A minibinder against a fungal EthD domain-containing protein

The surface this binder covers on its target, a fungal EthD domain-containing protein, is a largely hydrophobic patch of strands and adjoining helices, with charged and polar side chains alongside. The binder is a 66-residue helical miniprotein. All structures and binding changes here are computed, and none has been confirmed by measurement.

Target sequence: MAAAAASKVSNGKSSVLKIVGLFRRKPGISREAFREYYETKHVKLFEQHVALPGVLRFSRRYLTQIDGMSSPLPTTTGGYDVIMEVWYKDRDLFESLRSKPNPEFTKIAIEDEEQFIDRNSMTMYFSDDVETKSGPWEV

Starting binder: MTESDAFSSPAYMIVFAQIQALPGDKDLLRRAMRAVREAMRKSRGDDILYRFYAAAYRELERLYNE

Predicted structure:
Amino acid sequence: MAAAAASKVSNGKSSVLKIVGLFRRKPGISREAFREYYETKHVKLFEQHVALPGVLRFSRRYLTQIDGMSSPLPTTTGGYDVIMEVWYKDRDLFESLRSKPNPEFTKIAIEDEEQFIDRNSMTMYFSDDVETKSGPWEV
Amino acid sequence: MTESDAFSSPAYMIVFAQIQALPGDKDLLRRAMRAVREAMRKSRGDDILYRFYAAAYRELERLYNE
């Protein structure tokens, strides 16, 4: 699955690879507690990324369902609480994750995710951003 | 713990990618190692965070000696 999508990204090292994650909070915690843990505890795992090249963007968009506007999709658990986005500087960097796993590192990362994320809800996508350019959209 | 790949953990994917972006530049690797060691020192009292930075340091050390 990921290999086919990743193969459509540029053949060179210059293409930015963008990944989107959709996560739901751990059962039993509030959206406020979820956001607080993410922003004050979990992101500390990534503080070194400002000193280390390779990840160009790391962001979270916290979601609140609009009353009366939801369109239920076939899911087992309902909607998502956050859209996470990460950009890698090139595809070679991303592909190295497949060939050189680090079990100790992975185990600790999962342990932190289990503090606030429903890991069974986690899904990850490659994204290709397209924007209508008819006016200034940013503030 | 399972032998799930890097794609099962977003935090792992992000941090590991940052570490892997430092190929062969020993000066850059040394600077990264100093930064992570400082982060370890600052994270005493947060067991998960300390262990995470310790594992990151160990991975940087592996790359440095590669």
């Amino acid at each position: 699955m990921a290999a086919a999508a990743a193969s459509k990204v540029s053949n060179g090292k210059s293409s930015v690879l963008k990944i989107v994650g959709l996560f739901r909070r751990k059962p039993g915690i509030s959206r406020e507690a979820f956001r607080e843990y993410y922003e004050t505890k979990h992101v500390k795992l990534f503080e070194q990324h400002v000193a280390l090249p390779g990840v160009l963007r790391f962001s979270r968009r916290y979601l609140t369902q609009i009353d009366g506007m939801s369109s239920p999709l076939p899911t087992t658990t309902g909607g998502y609480d956050v859209i996470m986005e990460v950009w890698y500087k090139d595809r070679d960097l991303f592909e190295s994750l497949r060939s050189k796993p680090n079990p100790e590192f992975t185990k600790i990362a999962i342990e932190d995710e289990e503090q606030f994320i429903d890991r069974n809800s986690m899904t990850m996508y490659f994204s290709d951003d397209v924007e209508t350019k008819s006016g200034p959209w940013e503030v | 713990m399972t032998e799930s790949d890097a794609f099962s953990s977003p935090a792992y994917m992000i941090v590991f990618a940052q570490i892997q972006a430092l190929p062969g530049d020993k000066d850059l690797l040394r600077r990264a190692m100093r930064a992570v060691r400082e982060a370890m020192r600052k994270s005493r009292g947060d067991d998960i965070l300390y262990r995470f930075y310790a594992a990151a340091y160990r991975e940087l050390e592996r790359l440095y000696n590669e």

At the start, binder helix 1 lies against target strand residues F23, F58, Y88 and M124 and helical residues F46, L97 and F105. Binder helix 3 covers target L45, F105 and I108 and reaches the acidic side chains nearby. Each round makes a replacement in the template, meaning the best design so far.

1. F16Y adds a hydroxyl to a helix 1 ring that rests against target L97, K100, N102 and F105. The variant's predicted affinity about matches the template's, so F16 stays. Tyrosine keeps those neighbors and hydrogen bonds to the target K100 backbone. That bond may only repay the cost of taking the hydroxyl out of water.

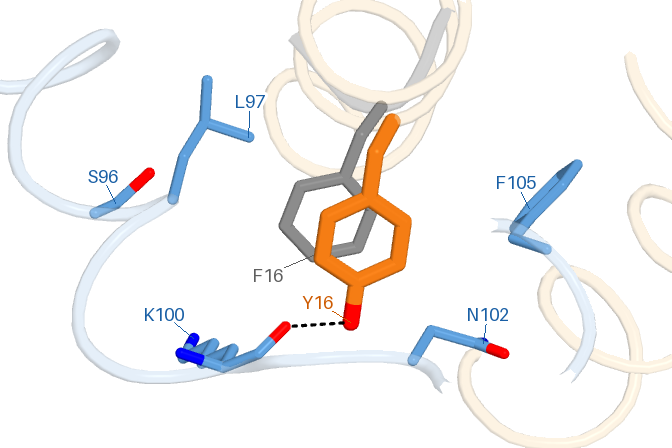
F16Y, with the old side chain gray, the new one orange, and target S96, L97, K100, N102 and F105 blue. Each close-up shows one of several predicted models, with close polar atoms joined by dashes; a bond that most other predictions lack is treated as absent in the text.

2. P10R puts arginine in helix 1 where proline sits on target F23, M122 and M124. Basically, P10R pushes predicted binding downward, and the template keeps proline. The variant cannot be placed reliably on the target. A long, charged side chain probably suits this greasy spot poorly.

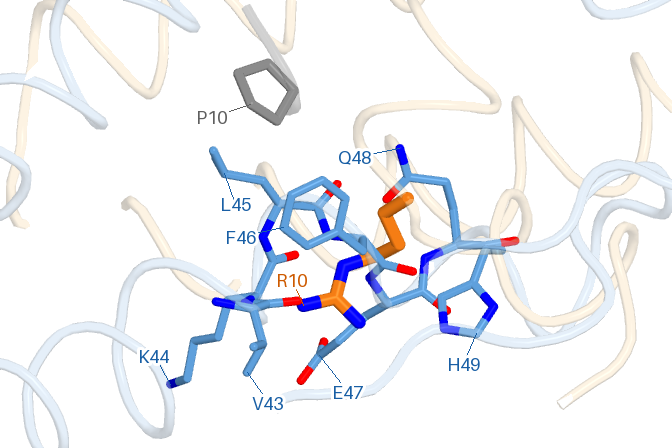
P10R laid onto the template's pose, with target residues V43 through H49.

3. V36L lengthens a helix 2 side chain that only grazes target Q48. Bottom line on V36L: improved predicted binding, and this becomes the template. Leucine still just brushes Q48. Elsewhere, binder Y12 gains target L97, binder F16 gains target S96, binder A21 moves from target L93 to P53, and binder A55 leaves target E104. The benefit is probably indirect, perhaps through better packing within the binder.

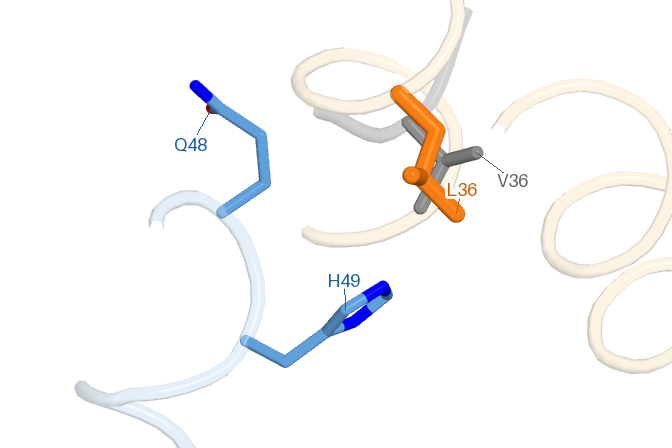
V36L beside target Q48 and H49.

4. I48E puts an acid in helix 3 where isoleucine lies against target E111, D112 and Q115. This replacement is predicted to make the binder bind far worse, and it is dropped. No dependable bound arrangement emerges. Repulsion from target E111 and D112, together with lost nonpolar packing, is the likely cause.

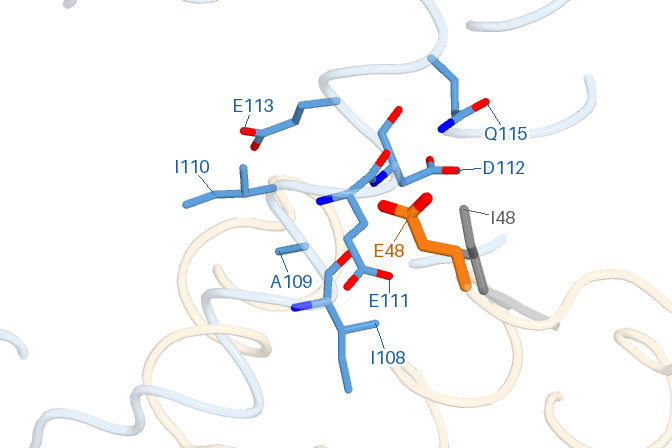
I48E laid onto the template's pose, with target residues including E111, D112 and Q115.

5. Y12I removes a helix 1 ring that touches target L97, N102, F105 and T106. What Y12I produces is weaker predicted binding, so tyrosine stays. The variant's position on the target is uncertain. Presumably a short, branched side chain cannot span the surface that the flat ring covers.

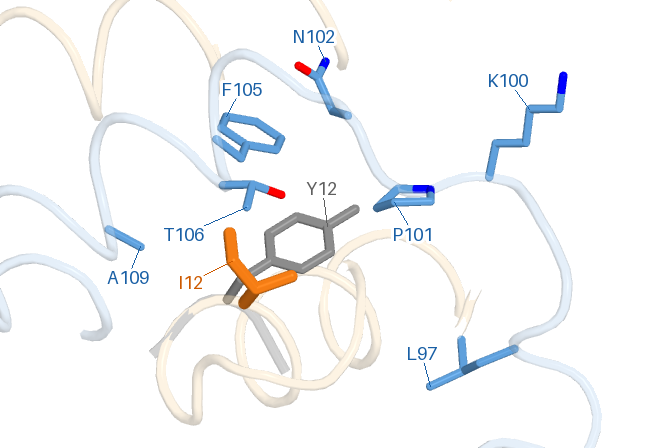
Y12I among target residues including L97, N102, F105 and T106.

6. R51E reverses the charge of a helix 3 residue that leans on target I108 and forms a salt bridge with E111. The variant's computed affinity falls far below the template's, and arginine is retained. Its contacts cannot be assigned with confidence, but glutamate probably turns an attraction into a repulsion on this acidic stretch of the target.

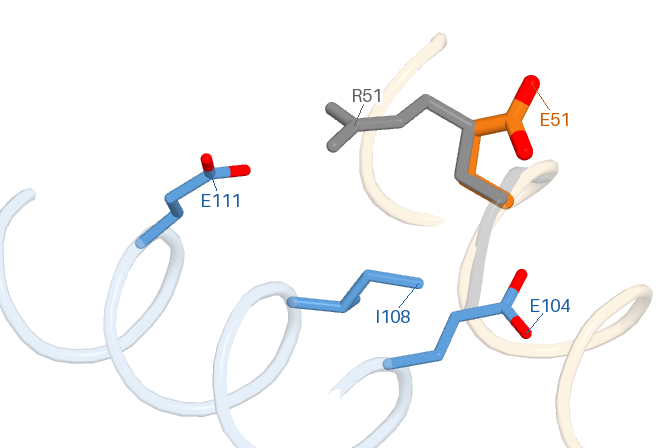
R51E with target E104, I108 and E111.

7. M13R replaces a helix 1 methionine that nestles against target F94, L97 and M124, with a backbone hydrogen bond to target Y88. Basically, M13R sends predicted binding sharply downward, and the template is unchanged. There is no trustworthy pose to inspect. Burying a charge among these hydrophobic residues is probably too costly, however flexible arginine is.

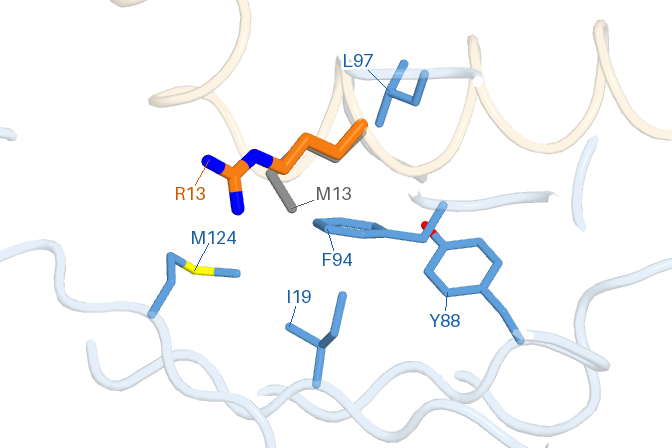
M13R with target I19, Y88, F94, L97 and M124.

8. A17M extends a small helix 1 residue that touches target Y88 and L93. Bottom line on A17M: greatly improved predicted binding, and it joins V36L in the template. Methionine reaches target V86, Y88 and F94, and the backbone hydrogen bond to Y88 passes from binder M13 to M17. Binder M13 and I14 gain target I19 and M84, respectively, while some helix 1 contacts with target F46 and F105 lapse. The longer side chain likely fills hydrophobic space that alanine leaves empty.

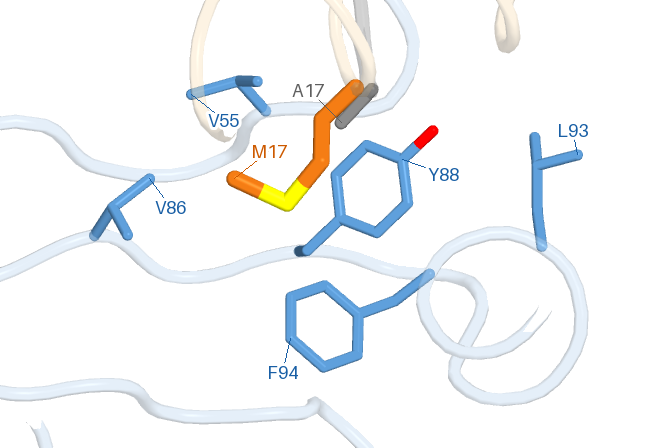
A17M with target V55, V86, Y88, L93 and F94.

9. V15A trims a helix 1 valine that sits against target F105. The binder is predicted to bind much worse for it, so valine stays. Alanine makes no lasting target contact, and the binder adopts a different pose. Valine's bulk may be what helps seat the helix against F105.

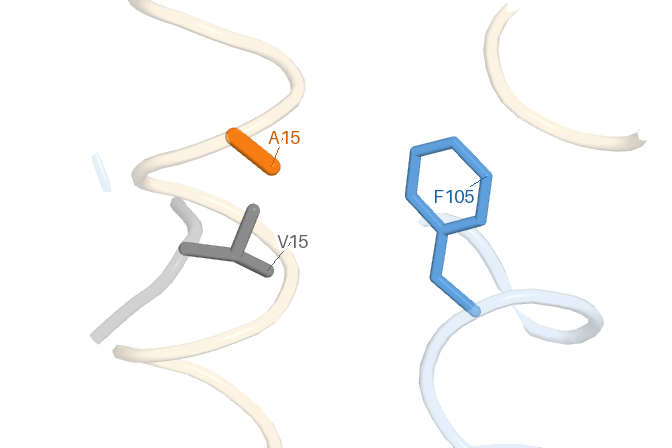
V15A next to target F105.

10. A11L enlarges a helix 1 alanine that touches target F46 and E113 and hydrogen bonds to E113 through its backbone. What A11L produces is much weaker modelled binding, and it is set aside. Leucine contacts target L45 and F46 but loses E113, hydrogen bond included, and binder M13 loses target M124. Despite gains elsewhere, the extra bulk seems to displace the start of the helix.

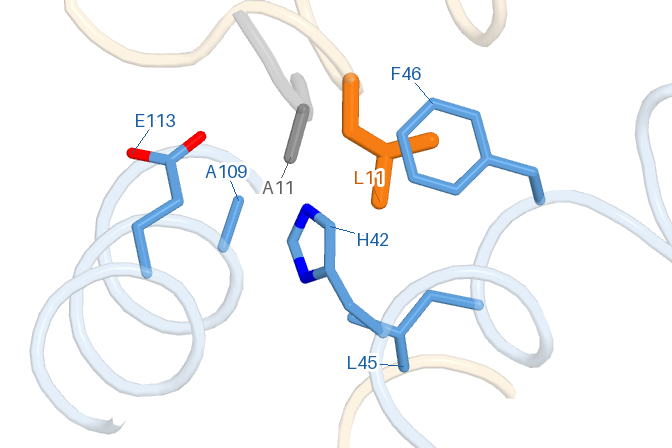
A11L with target H42, L45, F46, A109 and E113.

11. L49V shortens a helix 3 leucine lying on target K44 and L45. The variant's expected affinity is about level with the template's, which keeps leucine. Valine holds on to L45 and gives up K44, suggesting that this contact with the lysine contributes little.

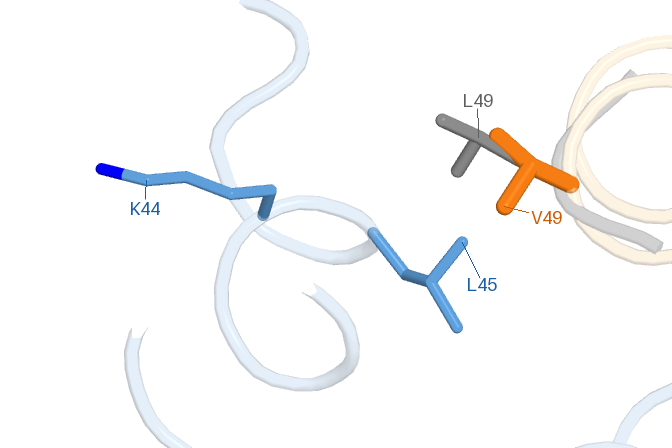
L49V beside target K44 and L45.

12. L36A cuts back the helix 2 leucine, which has no consistent target contact in the current template. Basically, L36A drives predicted binding steeply downward, so leucine remains. Alanine does not engage the target either. Binder A35 loses target H49, while binder V15 and Q18 gain contacts. These shifts do not explain the drop, but leucine outperforming both valine and alanine suggests that its bulk supports the binder's fold.

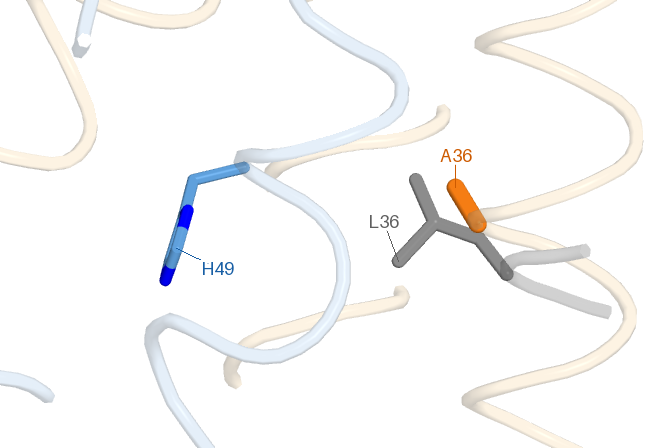
L36A with target H49.

13. A21L enlarges a helix 1 alanine that touches target P53. Bottom line on A21L: predicted binding is essentially unaffected, and alanine stays. Leucine meets target G54, Y88, K89 and L93 instead, while binder A6, F7 and Y12 trade contacts with target L97 or R98 for P101. The gains and losses may simply cancel.

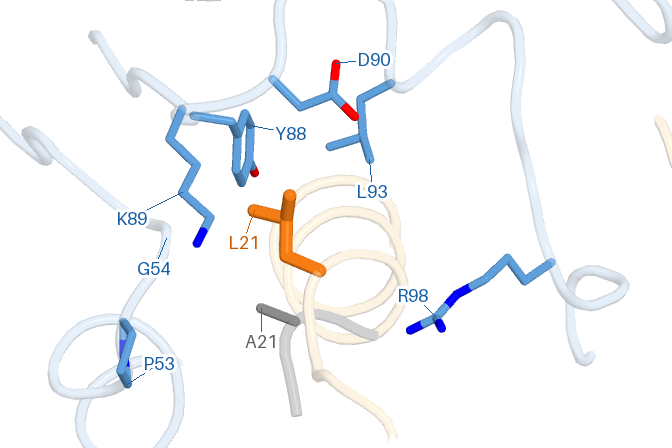
A21L among target residues including P53, G54, Y88, K89 and L93.

14. P10W puts a large aromatic in place of the helix 1 proline on target F23, M122 and M124. This is predicted to make the binder bind far worse, and proline is kept. Tryptophan retains those partners, adds target F46, F58 and M84, and hydrogen bonds to target H42 and, through its backbone, E113. However, binder Y12, F16 and M17 lose target L97, S96 and V86, respectively. Since arginine also does poorly, the site likely favors a compact residue, and proline is well suited to starting a helix.

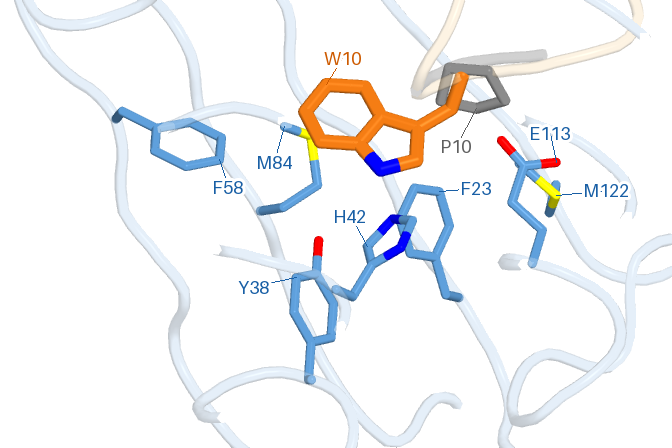
P10W among target residues including F23, H42, F58, M84 and M122.

15. A6D puts a charge in the binder's N-terminal loop, where alanine rests on target L97. What A6D produces is far weaker computed binding, and it is not carried forward. Aspartate lies against target P101 instead, and binder Y12 and M13 also lose L97, although new hydrogen bonds form elsewhere. A carboxylate probably disrupts the hydrophobic cluster around that leucine.

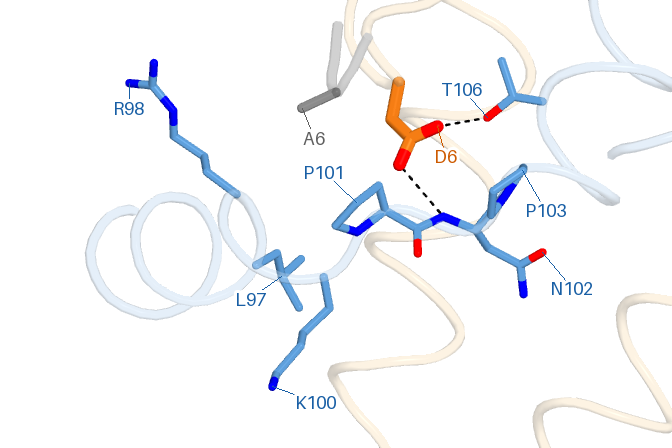
A6D with target residues including L97, R98, K100 and P101.

16. A6T puts threonine at the same loop position, again replacing the alanine on target L97. The variant's predicted affinity is roughly the template's, so alanine remains. Threonine preserves the L97 contact, plausibly because it is uncharged and offers a methyl group that aspartate lacks.

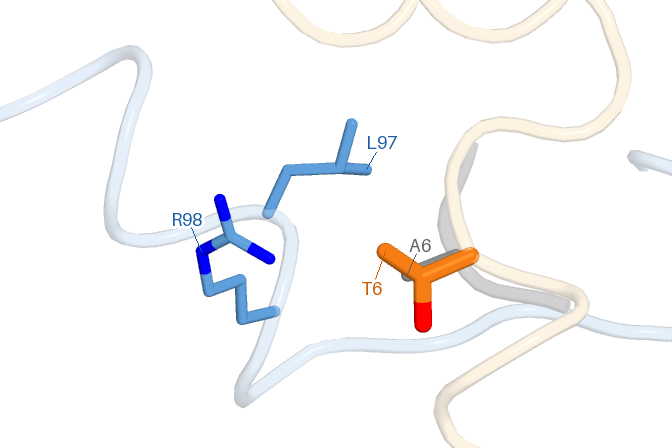
A6T beside target L97 and R98.

17. P23A replaces a proline in the loop after helix 1 that has no regular contact with the target. Basically, P23A nudges the design onto a new template, because it pushes predicted binding plainly upward. Alanine stays clear of the target too. Binder M17 gains target L93 but loses V86 and its backbone bond to Y88, and binder I14 loses target M84. The contacts offer no clear explanation, though a less constrained loop might let the helices settle better.

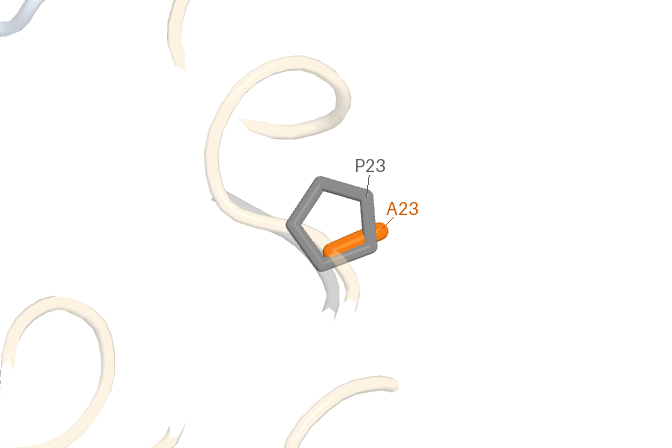
P23A, with no target residue near enough to draw.

18. I19D puts an acid in helix 1 where isoleucine only skims target F105. Bottom line on I19D: predicted binding is about unchanged, and the template keeps isoleucine. Aspartate hydrogen bonds to target H49, while binder A6 and F7 lose target L97 and binder A6 and Y12 gain P101. The new contacts may offset the lost packing.

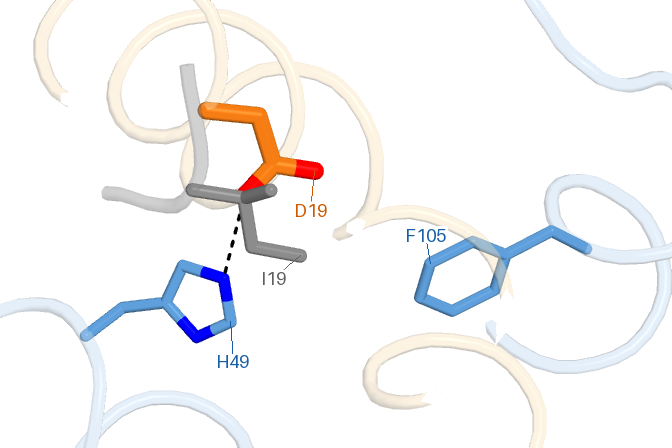
I19D with target H49 and F105.

The best design overall carries A17M, P23A and V36L. It is predicted to bind far better than the starting binder, and its interface is modelled with confidence.

Final binder: MTESDAFSSPAYMIVFMQIQALAGDKDLLRRAMRALREAMRKSRGDDILYRFYAAAYRELERLYNE

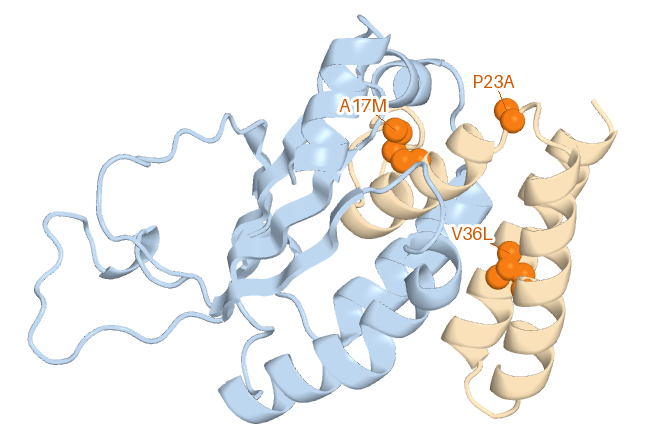
The whole final complex, with the target pale blue, the binder pale orange and the side chains that differ from the start as orange spheres.

For this target, the predictions favor a mostly hydrophobic helix 1 with side chains sized to each site. On the binder, that means compact P10 against target F23, M122 and M124, and small A11 beside target F46 and E113. It also means an aromatic at position 12 and valine's bulk at 15, both against target F105, and long nonpolar side chains at 13 and 17, around target Y88, F94 and L97. On helix 3, they favor nonpolar I48 and positive R51 facing the acidic stretch around target E111. Binder F52 also sits in the interface, against target L45, F105 and I108, but is untested. Away from direct contact, leucine at 36 and alanine at 23 are preferred.

Binder positions 16, 19, 21 and 49 tolerate the replacements tried without predicted gain, as position 6 does threonine. The predictions argue against acids at 6, 48 and 51, arginine at 10 and 13, extra bulk at 10 and 11, and trimming 15 or 36 to alanine. A larger side chain appears to pay off where it fills available space and leaves helix 1 well seated.